User: A loop histidine sits against the second and fourth helices of a 92-residue minibinder. It belongs to the target, a putative protein from Alphaproteobacteria with distant similarity to the heme-degrading oxygenase IsdG.

Target: MSKFIAMNRFKVQKGSEKDFEHVWLSRETHLHELPGFVEFHLLKGPEREDHVLYSSHTVWRSKEDFEAWTKSEQFRKAHARAGSGDVKPLYVGHPEFEGFTVLMEQTNDGTSKTPVAAE

Starting binder: GIPAILEALKSKRGRSAFAALMQNMAYNAYKRGDEREARRLKRLIERLQDAVEEVPPDDMPDDIKRKVIFLLGWIAEFIDRAIAAVERRRRQ

The predicted pose of the binder on its target:
Amino acid sequence: MSKFIAMNRFKVQKGSEKDFEHVWLSRETHLHELPGFVEFHLLKGPEREDHVLYSSHTVWRSKEDFEAWTKSEQFRKAHARAGSGDVKPLYVGHPEFEGFTVLMEQTNDGTSKTPVAAE
Amino acid sequence: GIPAILEALKSKRGRSAFAALMQNMAYNAYKRGDEREARRLKRLIERLQDAVEEVPPDDMPDDIKRKVIFLLGWIAEFIDRAIAAVERRRRQ
């Protein structure tokens, strides 16, 4: 099974960085409860003319495990639960999701894994 | 209806327009203290979340379906913040 990486990209309005980060740092994701969850990073990227780019980066053991998460109560609860007191716009536009199948993986011990194309 | 909304969500332009509409309606409900309207919007999003899972790949490619799934989740979160904020104001 090839690992699957889910990335959701957020264009955060300049000046709203701390509010955005607070939303995520206070969020209860429940990811550790899901089969196949490997790791999660919230990433801060480059500053651009009208926003700062952020991304969530979630690694799954398989695409099937990722898909099961998107159908789970944990997914719905993570997106439904509010952690802050105020409603305010934080974004330029809306988040953009992209998913990636891992074609090659190398680790610190020097191993290299190339998943078999099984489709 | 639900099928027409799902059709619009297939394109980036349609996703952007729908997200903006939902955010405007939820924000206005919050500003008015209209919990009923905010909850009505939430039920619409939940129906869309359920419906998108049943769309076959021939009608909506998997990469697009994933974009729709995550967009609906993000909209749902925004609406929940609006509901929670209205509830907090009512209790104060």
């Amino acid at each position: 099974m090839s690992k699957f990486i889910a990335m959701n990209r957020f264009k955060v309005q300049k000046g709203s960085e701390k509010d955005f980060e607070h939303v995520w740092l206070s969020r209860e994701t429940h990811l550790h409860e899901l089969p196949g969850f490997v790791e999660f990073h919230l990433l801060k990227g480059p500053e651009r003319e009208d926003h700062v780019l952020y991304s969530s980066h979630t690694v799954w053991r398989s695409k099937e495990d990722f898909e099961a998460w998107t159908k789970s109560e944990q997914f719905r609860k993570a997106h439904a639960r509010a952690g802050s007191g105020d409603v305010k716009p934080l974004y330029v536009g809306h988040p953009e999701f992209e998913g990636f199948t891992v074609l090659m993986e190398q680790t610190n011990d020097g191993t290299s894994k190339t998943p078999v194309a099984a489709e | 209806g639900i099928p027409a909304i799902l059709e619009a969500l297939k394109s980036k332009r349609g996703r952007s327009a729908f997200a903006a509409l939902m955010q405007n309606m939820a924000y206005n409900a919050y500003k008015r203290g209209d919990e009923r309207e905010a909850r009505r919007l939430k039920r619409l999003i939940e129906r869309l979340q359920d419906a998108v899972e049943e769309v076959p790949p021939d009608d909506m490619p998997d990469d697009i379906k994933r974009k729709v799934i995550f967009l609906l989740g993000w909209i749902a979160e925004f609406i929940d913040r609006a509901i929670a904020a209205v509830e907090r104001r009512r209790r104060q």

How is a substitution in this binder judged?

Model: Each candidate is compared with the parent, the best design so far. All structures and effects are computed predictions, and no experiment confirms them.

User: Binder G73, on helix 4, only grazes the target's H79. What does G73A do?

Model: Computed binding goes up sharply, and this candidate becomes the parent. The new methyl group rests against target F75. It probably fills a small hydrophobic gap, and alanine also suits a helix better than flexible glycine does.

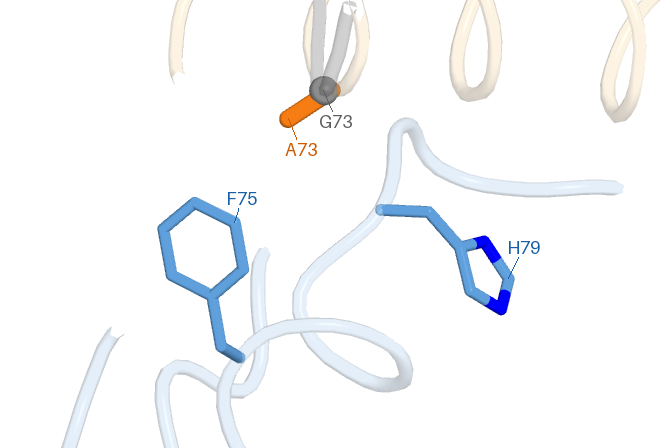
G73A beside target F75 and H79, with the old side chain in gray, the new one in orange and target residues in blue. Only one of the repeated predictions is pictured each time, with dashes for its possible hydrogen bonds; the description keeps to bonds found in a majority of the models.

User: On the same helix, R66 lies against target F66 and F97 and forms a salt bridge with E67, close to the like-charged K63. What about R66W?

Model: The predicted effect is about neutral, so the parent stays. Tryptophan spreads over target F4, K63, F66, E67 and F97. That broader packing may offset the loss of both arginine's salt bridge and the one between binder K67 and target E98.

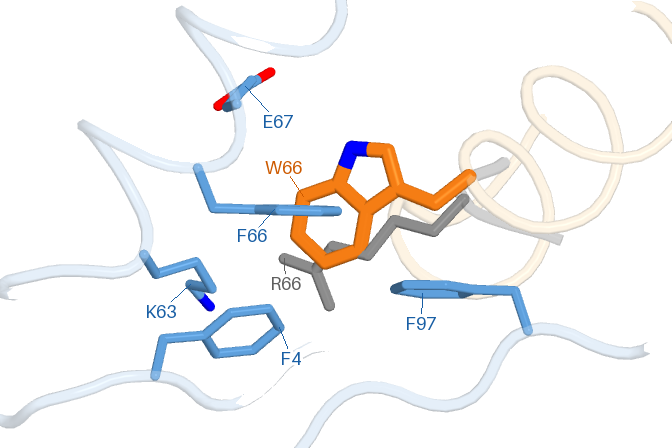
R66W among target F4, K63, F66, E67 and F97.

User: Next door, binder K67 pairs with target E98 and hydrogen-bonds to the backbone of F97. How does K67A fare?

Model: It brings a large predicted loss. Alanine makes neither bond and scarcely reaches F97, and a salt bridge from binder K12 to target E96 also disappears. The lysine seems to fasten the helix to this acidic strand.

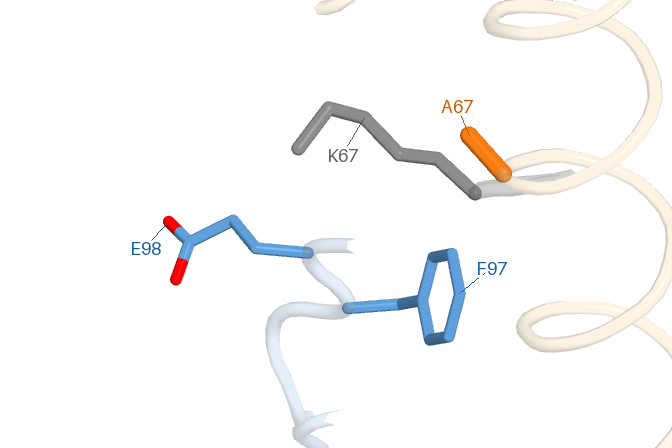
K67A with target F97 and E98.

User: Farther along helix 4, D80 just brushes target H79. What happens with D80I?

Model: Computed binding goes down steeply. Isoleucine meets the target's loop at A80 and A82, but binder K12 loses target E96, and binder Q49 loses target R76. Accommodating a branched hydrophobic group here may shift the binder at the expense of contacts elsewhere.

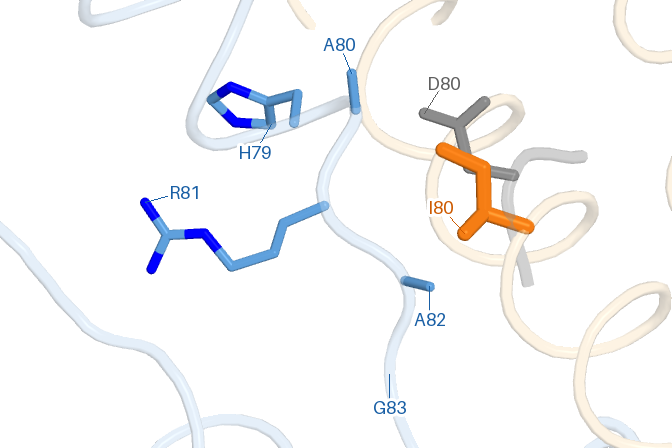
D80I near the target stretch from H79 to G83.

User: Back at binder R66, with its aromatic neighbours and its bridge to target E67, what does R66L give?

Model: The predicted effect is negative. Leucine keeps contact with target F66 and F97, but the bridge goes, as do those from binder K12 and K67. Unlike tryptophan, it does not extend to target K63 and E67, so it may offer too little in return.

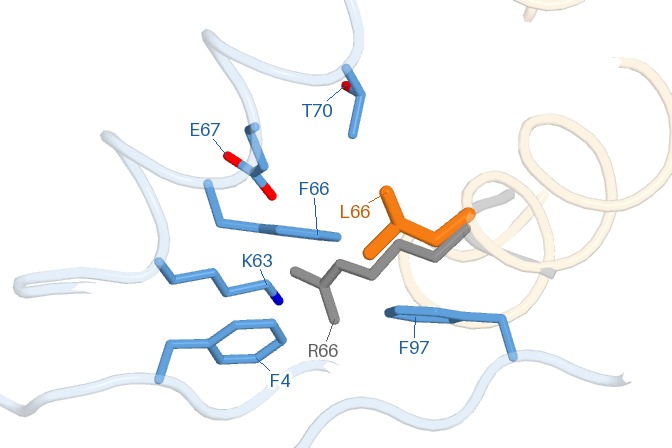
R66L amid target K63, F66, E67 and F97.

User: Binder F70, on helix 4, nestles among target F66, W69, T70, F75 and F97. And F70L?

Model: A large predicted loss follows. Of those partners, leucine retains only F75 and F97. This largely aromatic pocket probably needs the reach and flat face of a ring to fill it.

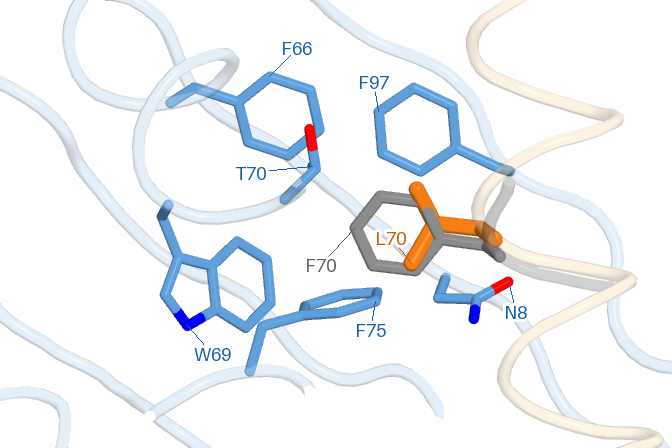
F70L surrounded by target N8, F66, W69, T70, F75 and F97.

User: Its neighbour L71 leans on the target's loop histidine, H94. What comes of L71M?

Model: Computed binding goes down. Methionine makes only glancing contact with H94, and binder K67 loses its bridge to target E98. Branched leucine may present a firmer surface to the ring than a flexible, unbranched chain does.

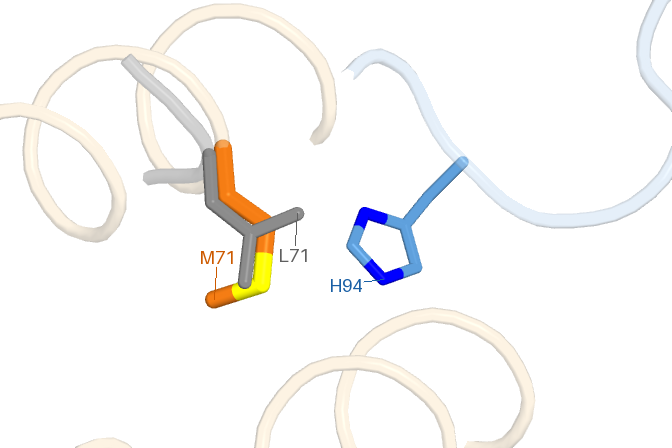
L71M next to target H94.

User: K67E reverses the charge of the lysine that bonds to target F97 and E98. What is predicted?

Model: The predicted effect is strongly negative. Glutamate lies against F97 but makes neither the backbone hydrogen bond nor the salt bridge. Its side chain has no hydrogen to donate, and E98 probably repels it.

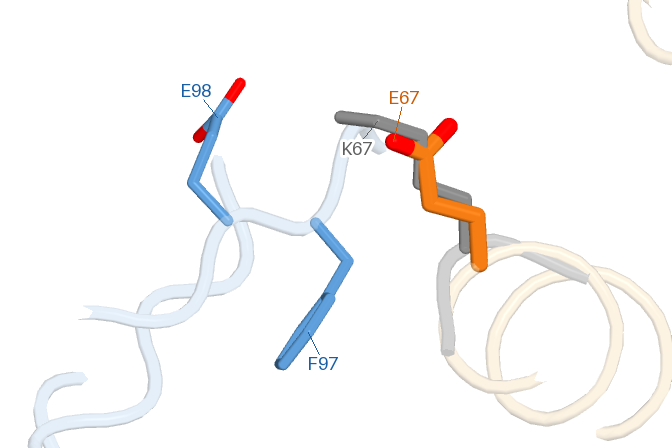
K67E alongside target F97 and E98.

User: What if F70I puts isoleucine in place of the binder's ring in the aromatic pocket?

Model: Computed binding falls a long way. Like leucine, isoleucine holds on to target F75 and F97 while losing F66, W69 and T70. Binder W74 picks up target F10 and W24, but that apparently cannot make up for an underfilled pocket.

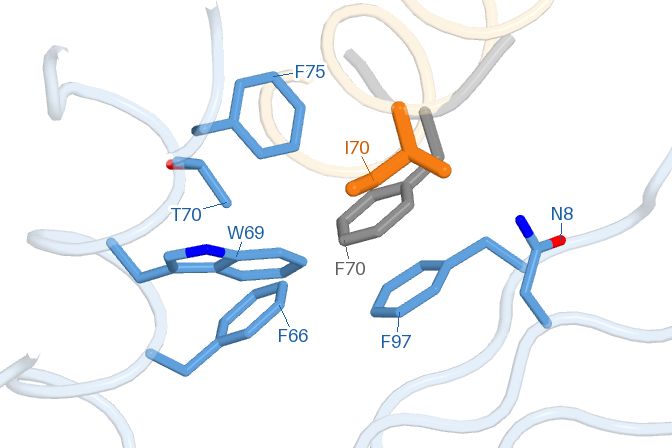
F70I with target N8, F66, W69, T70, F75 and F97.

User: The parent's A73 rests on target F75. How does A73P compare?

Model: It is a predicted loss, even though proline touches both F75 and H79 of the target. Proline lacks the backbone hydrogen that a helix uses for bonding, so strain in helix 4 is a likely cause.

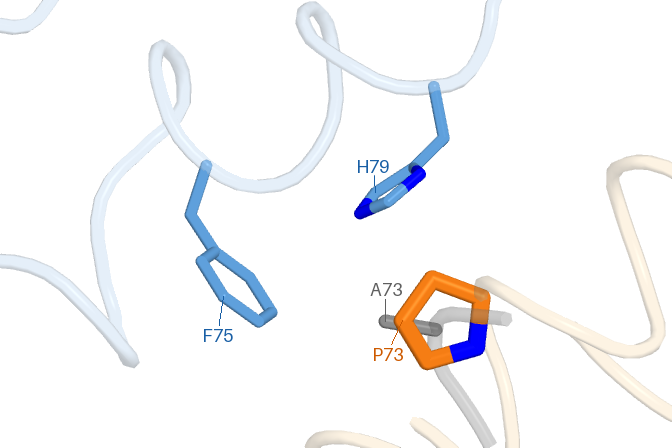
A73P beside target F75 and H79.

User: On helix 2, binder A19 sits against target H94. What does A19S change?

Model: Computed binding drops substantially. Serine still touches H94, while binder K12 parts from target E96, and binder E77 from target H79. A hydroxyl may be costly to bury here, though the local contacts do not explain so large an effect.

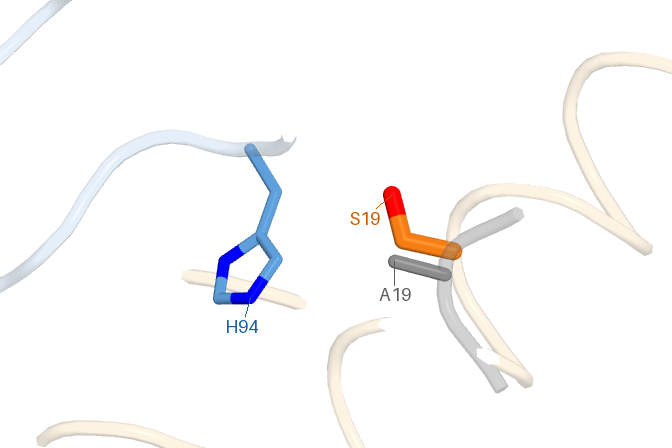
A19S next to target H94.

User: K67R keeps the positive charge that faces target E98 and the F97 backbone. How does it do?

Model: The effect on predicted binding is negative. Arginine preserves the hydrogen bond to F97, but pairs with target E96 in place of E98. Charge alone appears insufficient, and lysine's length and compact tip may fit the strand better.

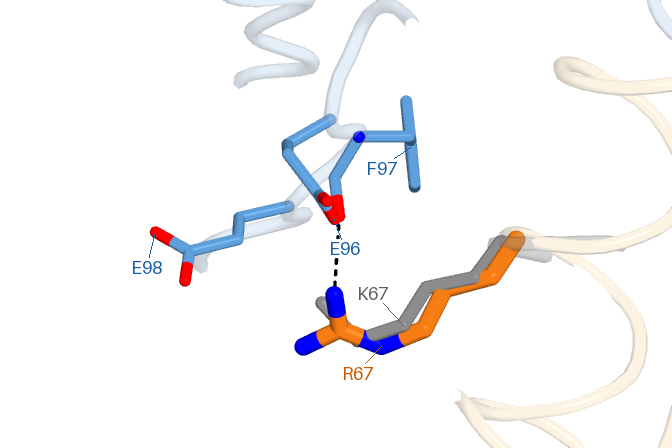
K67R with target E96, F97 and E98.

User: R66F replaces the arginine that bridges to target E67 and touches F66 and F97. What is the result?

Model: Computed binding is essentially unchanged, and the parent is kept. The ring contacts target K63, F66, E67 and F97. Binder R15 and D62 gain salt bridges as binder K12 and K67 lose theirs. As with tryptophan, a broad aromatic surface seems a fair trade for arginine.

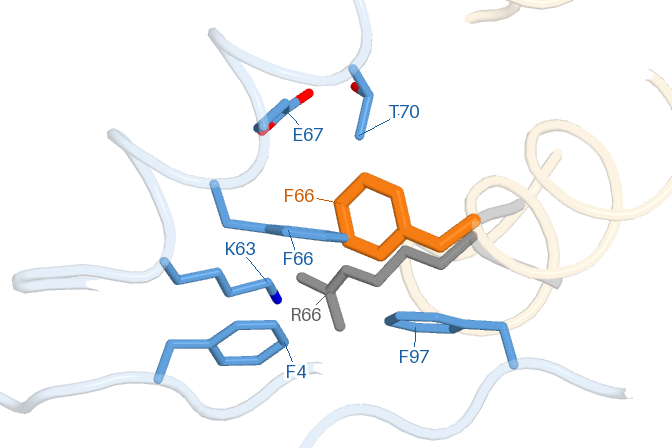
R66F among target K63, F66, E67 and F97.

User: Binder E77, on helix 4, forms a salt bridge with target R27 and touches H79. What about E77Q?

Model: The predicted loss is large. Glutamine still touches H79, but the bridge to R27 is gone. Since the two side chains have nearly the same shape, the negative charge is probably what matters.

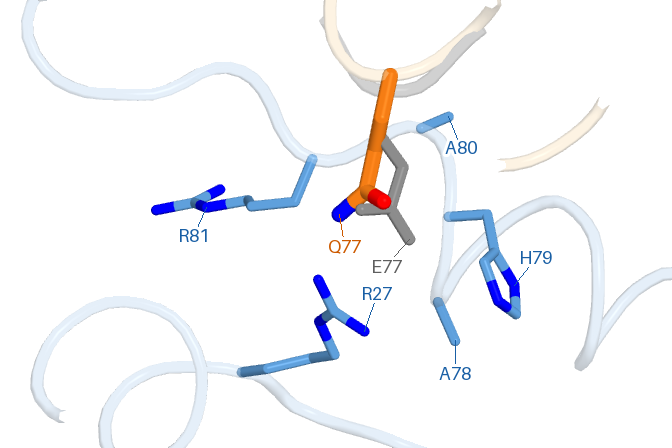
E77Q near target R27, H79 and R81.

User: K67N puts a short amide where lysine bonds to target F97 and E98. Which way does it go?

Model: Computed binding goes down. Asparagine lies against F97 and keeps the backbone hydrogen bond, but has no salt bridge. Asparagine and arginine both retain that hydrogen bond and cost less than alanine or glutamate, which suggests that it has value of its own.

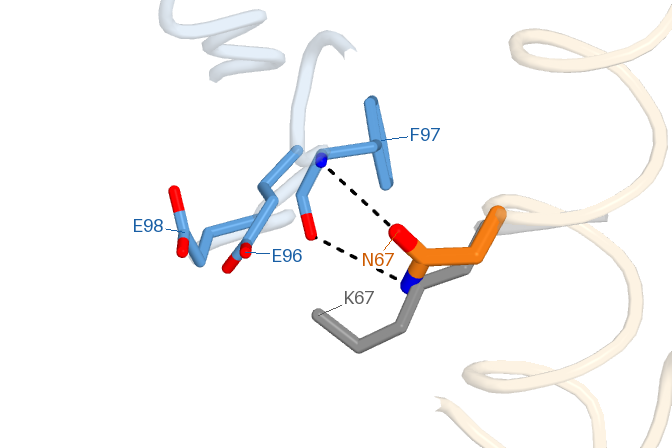
K67N alongside target E96, F97 and E98.

User: Late in helix 4, the binder's R81 contacts target A80 and the target's own R81. What does R81M do?

Model: It yields a predicted gain and becomes the parent, with G73A retained. Methionine only skims target V87, and binder E77 loses its contact with target H79, so added packing is no explanation. More plausibly, removing a positive charge eases repulsion from the target's R27 and R81.

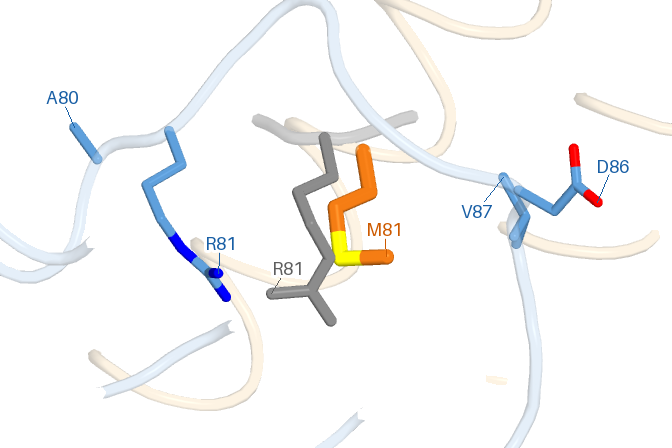
R81M with target A80, R81, D86 and V87.

User: In this parent, the adjacent A82 lightly touches target V87. How does A82E turn out?

Model: The predicted effect is negative. Glutamate finds no stable partner on the target, and binder Y27 and F78 both lose V87. A charge at the edge of this hydrophobic patch may displace the target's loop.

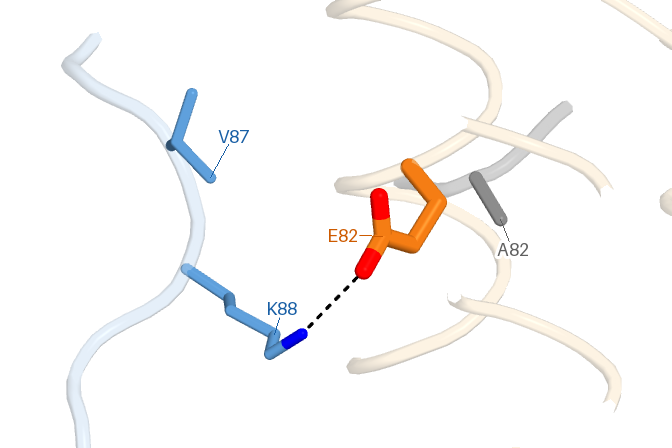
A82E near target V87 and K88.

User: On helix 3, binder E53 is only just in reach of target T70 and K71. What follows from E53Y?

Model: Computed binding holds about level, so the substitution is not carried forward. Tyrosine lies against both residues and hydrogen-bonds to the backbone of T70. The contacts do not explain why this brings no benefit.

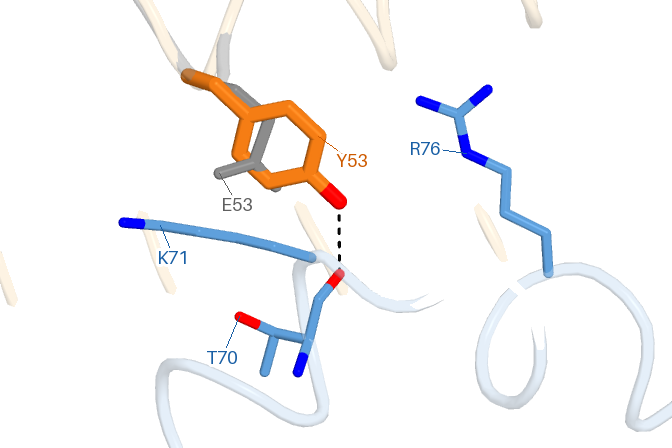
E53Y beside target T70, K71 and R76.

User: Which design is best overall?

Model: The one carrying G73A and R81M. It shows a large predicted gain over the start, and its interface is modelled with confidence.

Final binder: GIPAILEALKSKRGRSAFAALMQNMAYNAYKRGDEREARRLKRLIERLQDAVEEVPPDDMPDDIKRKVIFLLAWIAEFIDMAIAAVERRRRQ

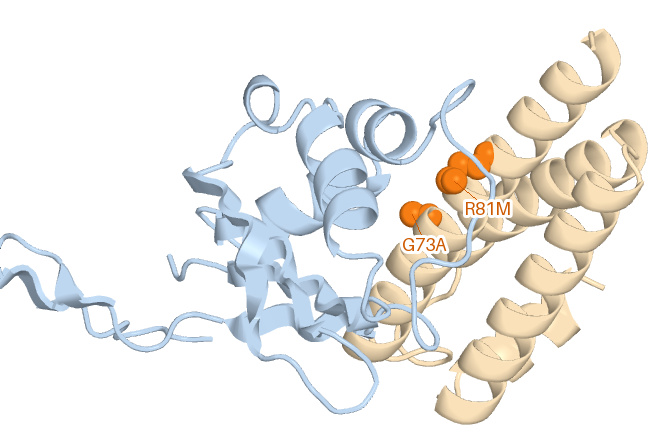
The final complex, with the target in pale blue, the binder in pale orange and the G73A and R81M side chains as orange spheres.

User: What does this target want from a binder?

Model: The predictions favor an interface carried by helix 4, with a hydrophobic centre flanked by matched charges. In the centre, they prefer phenylalanine at binder position 70 for the aromatic pocket and alanine at 73 against target F75. Around target H94, they prefer leucine at 71 and alanine at 19. Binder W74 also lies on that histidine, and Y27, Y30 and F78 gather around target V87, though no candidate substitutes them.

On the flanks, they favor lysine at 67 for target E98 and the F97 backbone, glutamate at 77 for target R27, and uncharged methionine over arginine at 81. Position 66 accepts arginine or a large aromatic ring about equally.

They disfavor aliphatic replacements at 66 and 70, proline at 73, serine at 19, isoleucine at 80, glutamate at 82, and giving up the charge at 67 or 77. Extra contacts alone do not assure a predicted gain, so each substitution is best weighed together with what it disturbs elsewhere.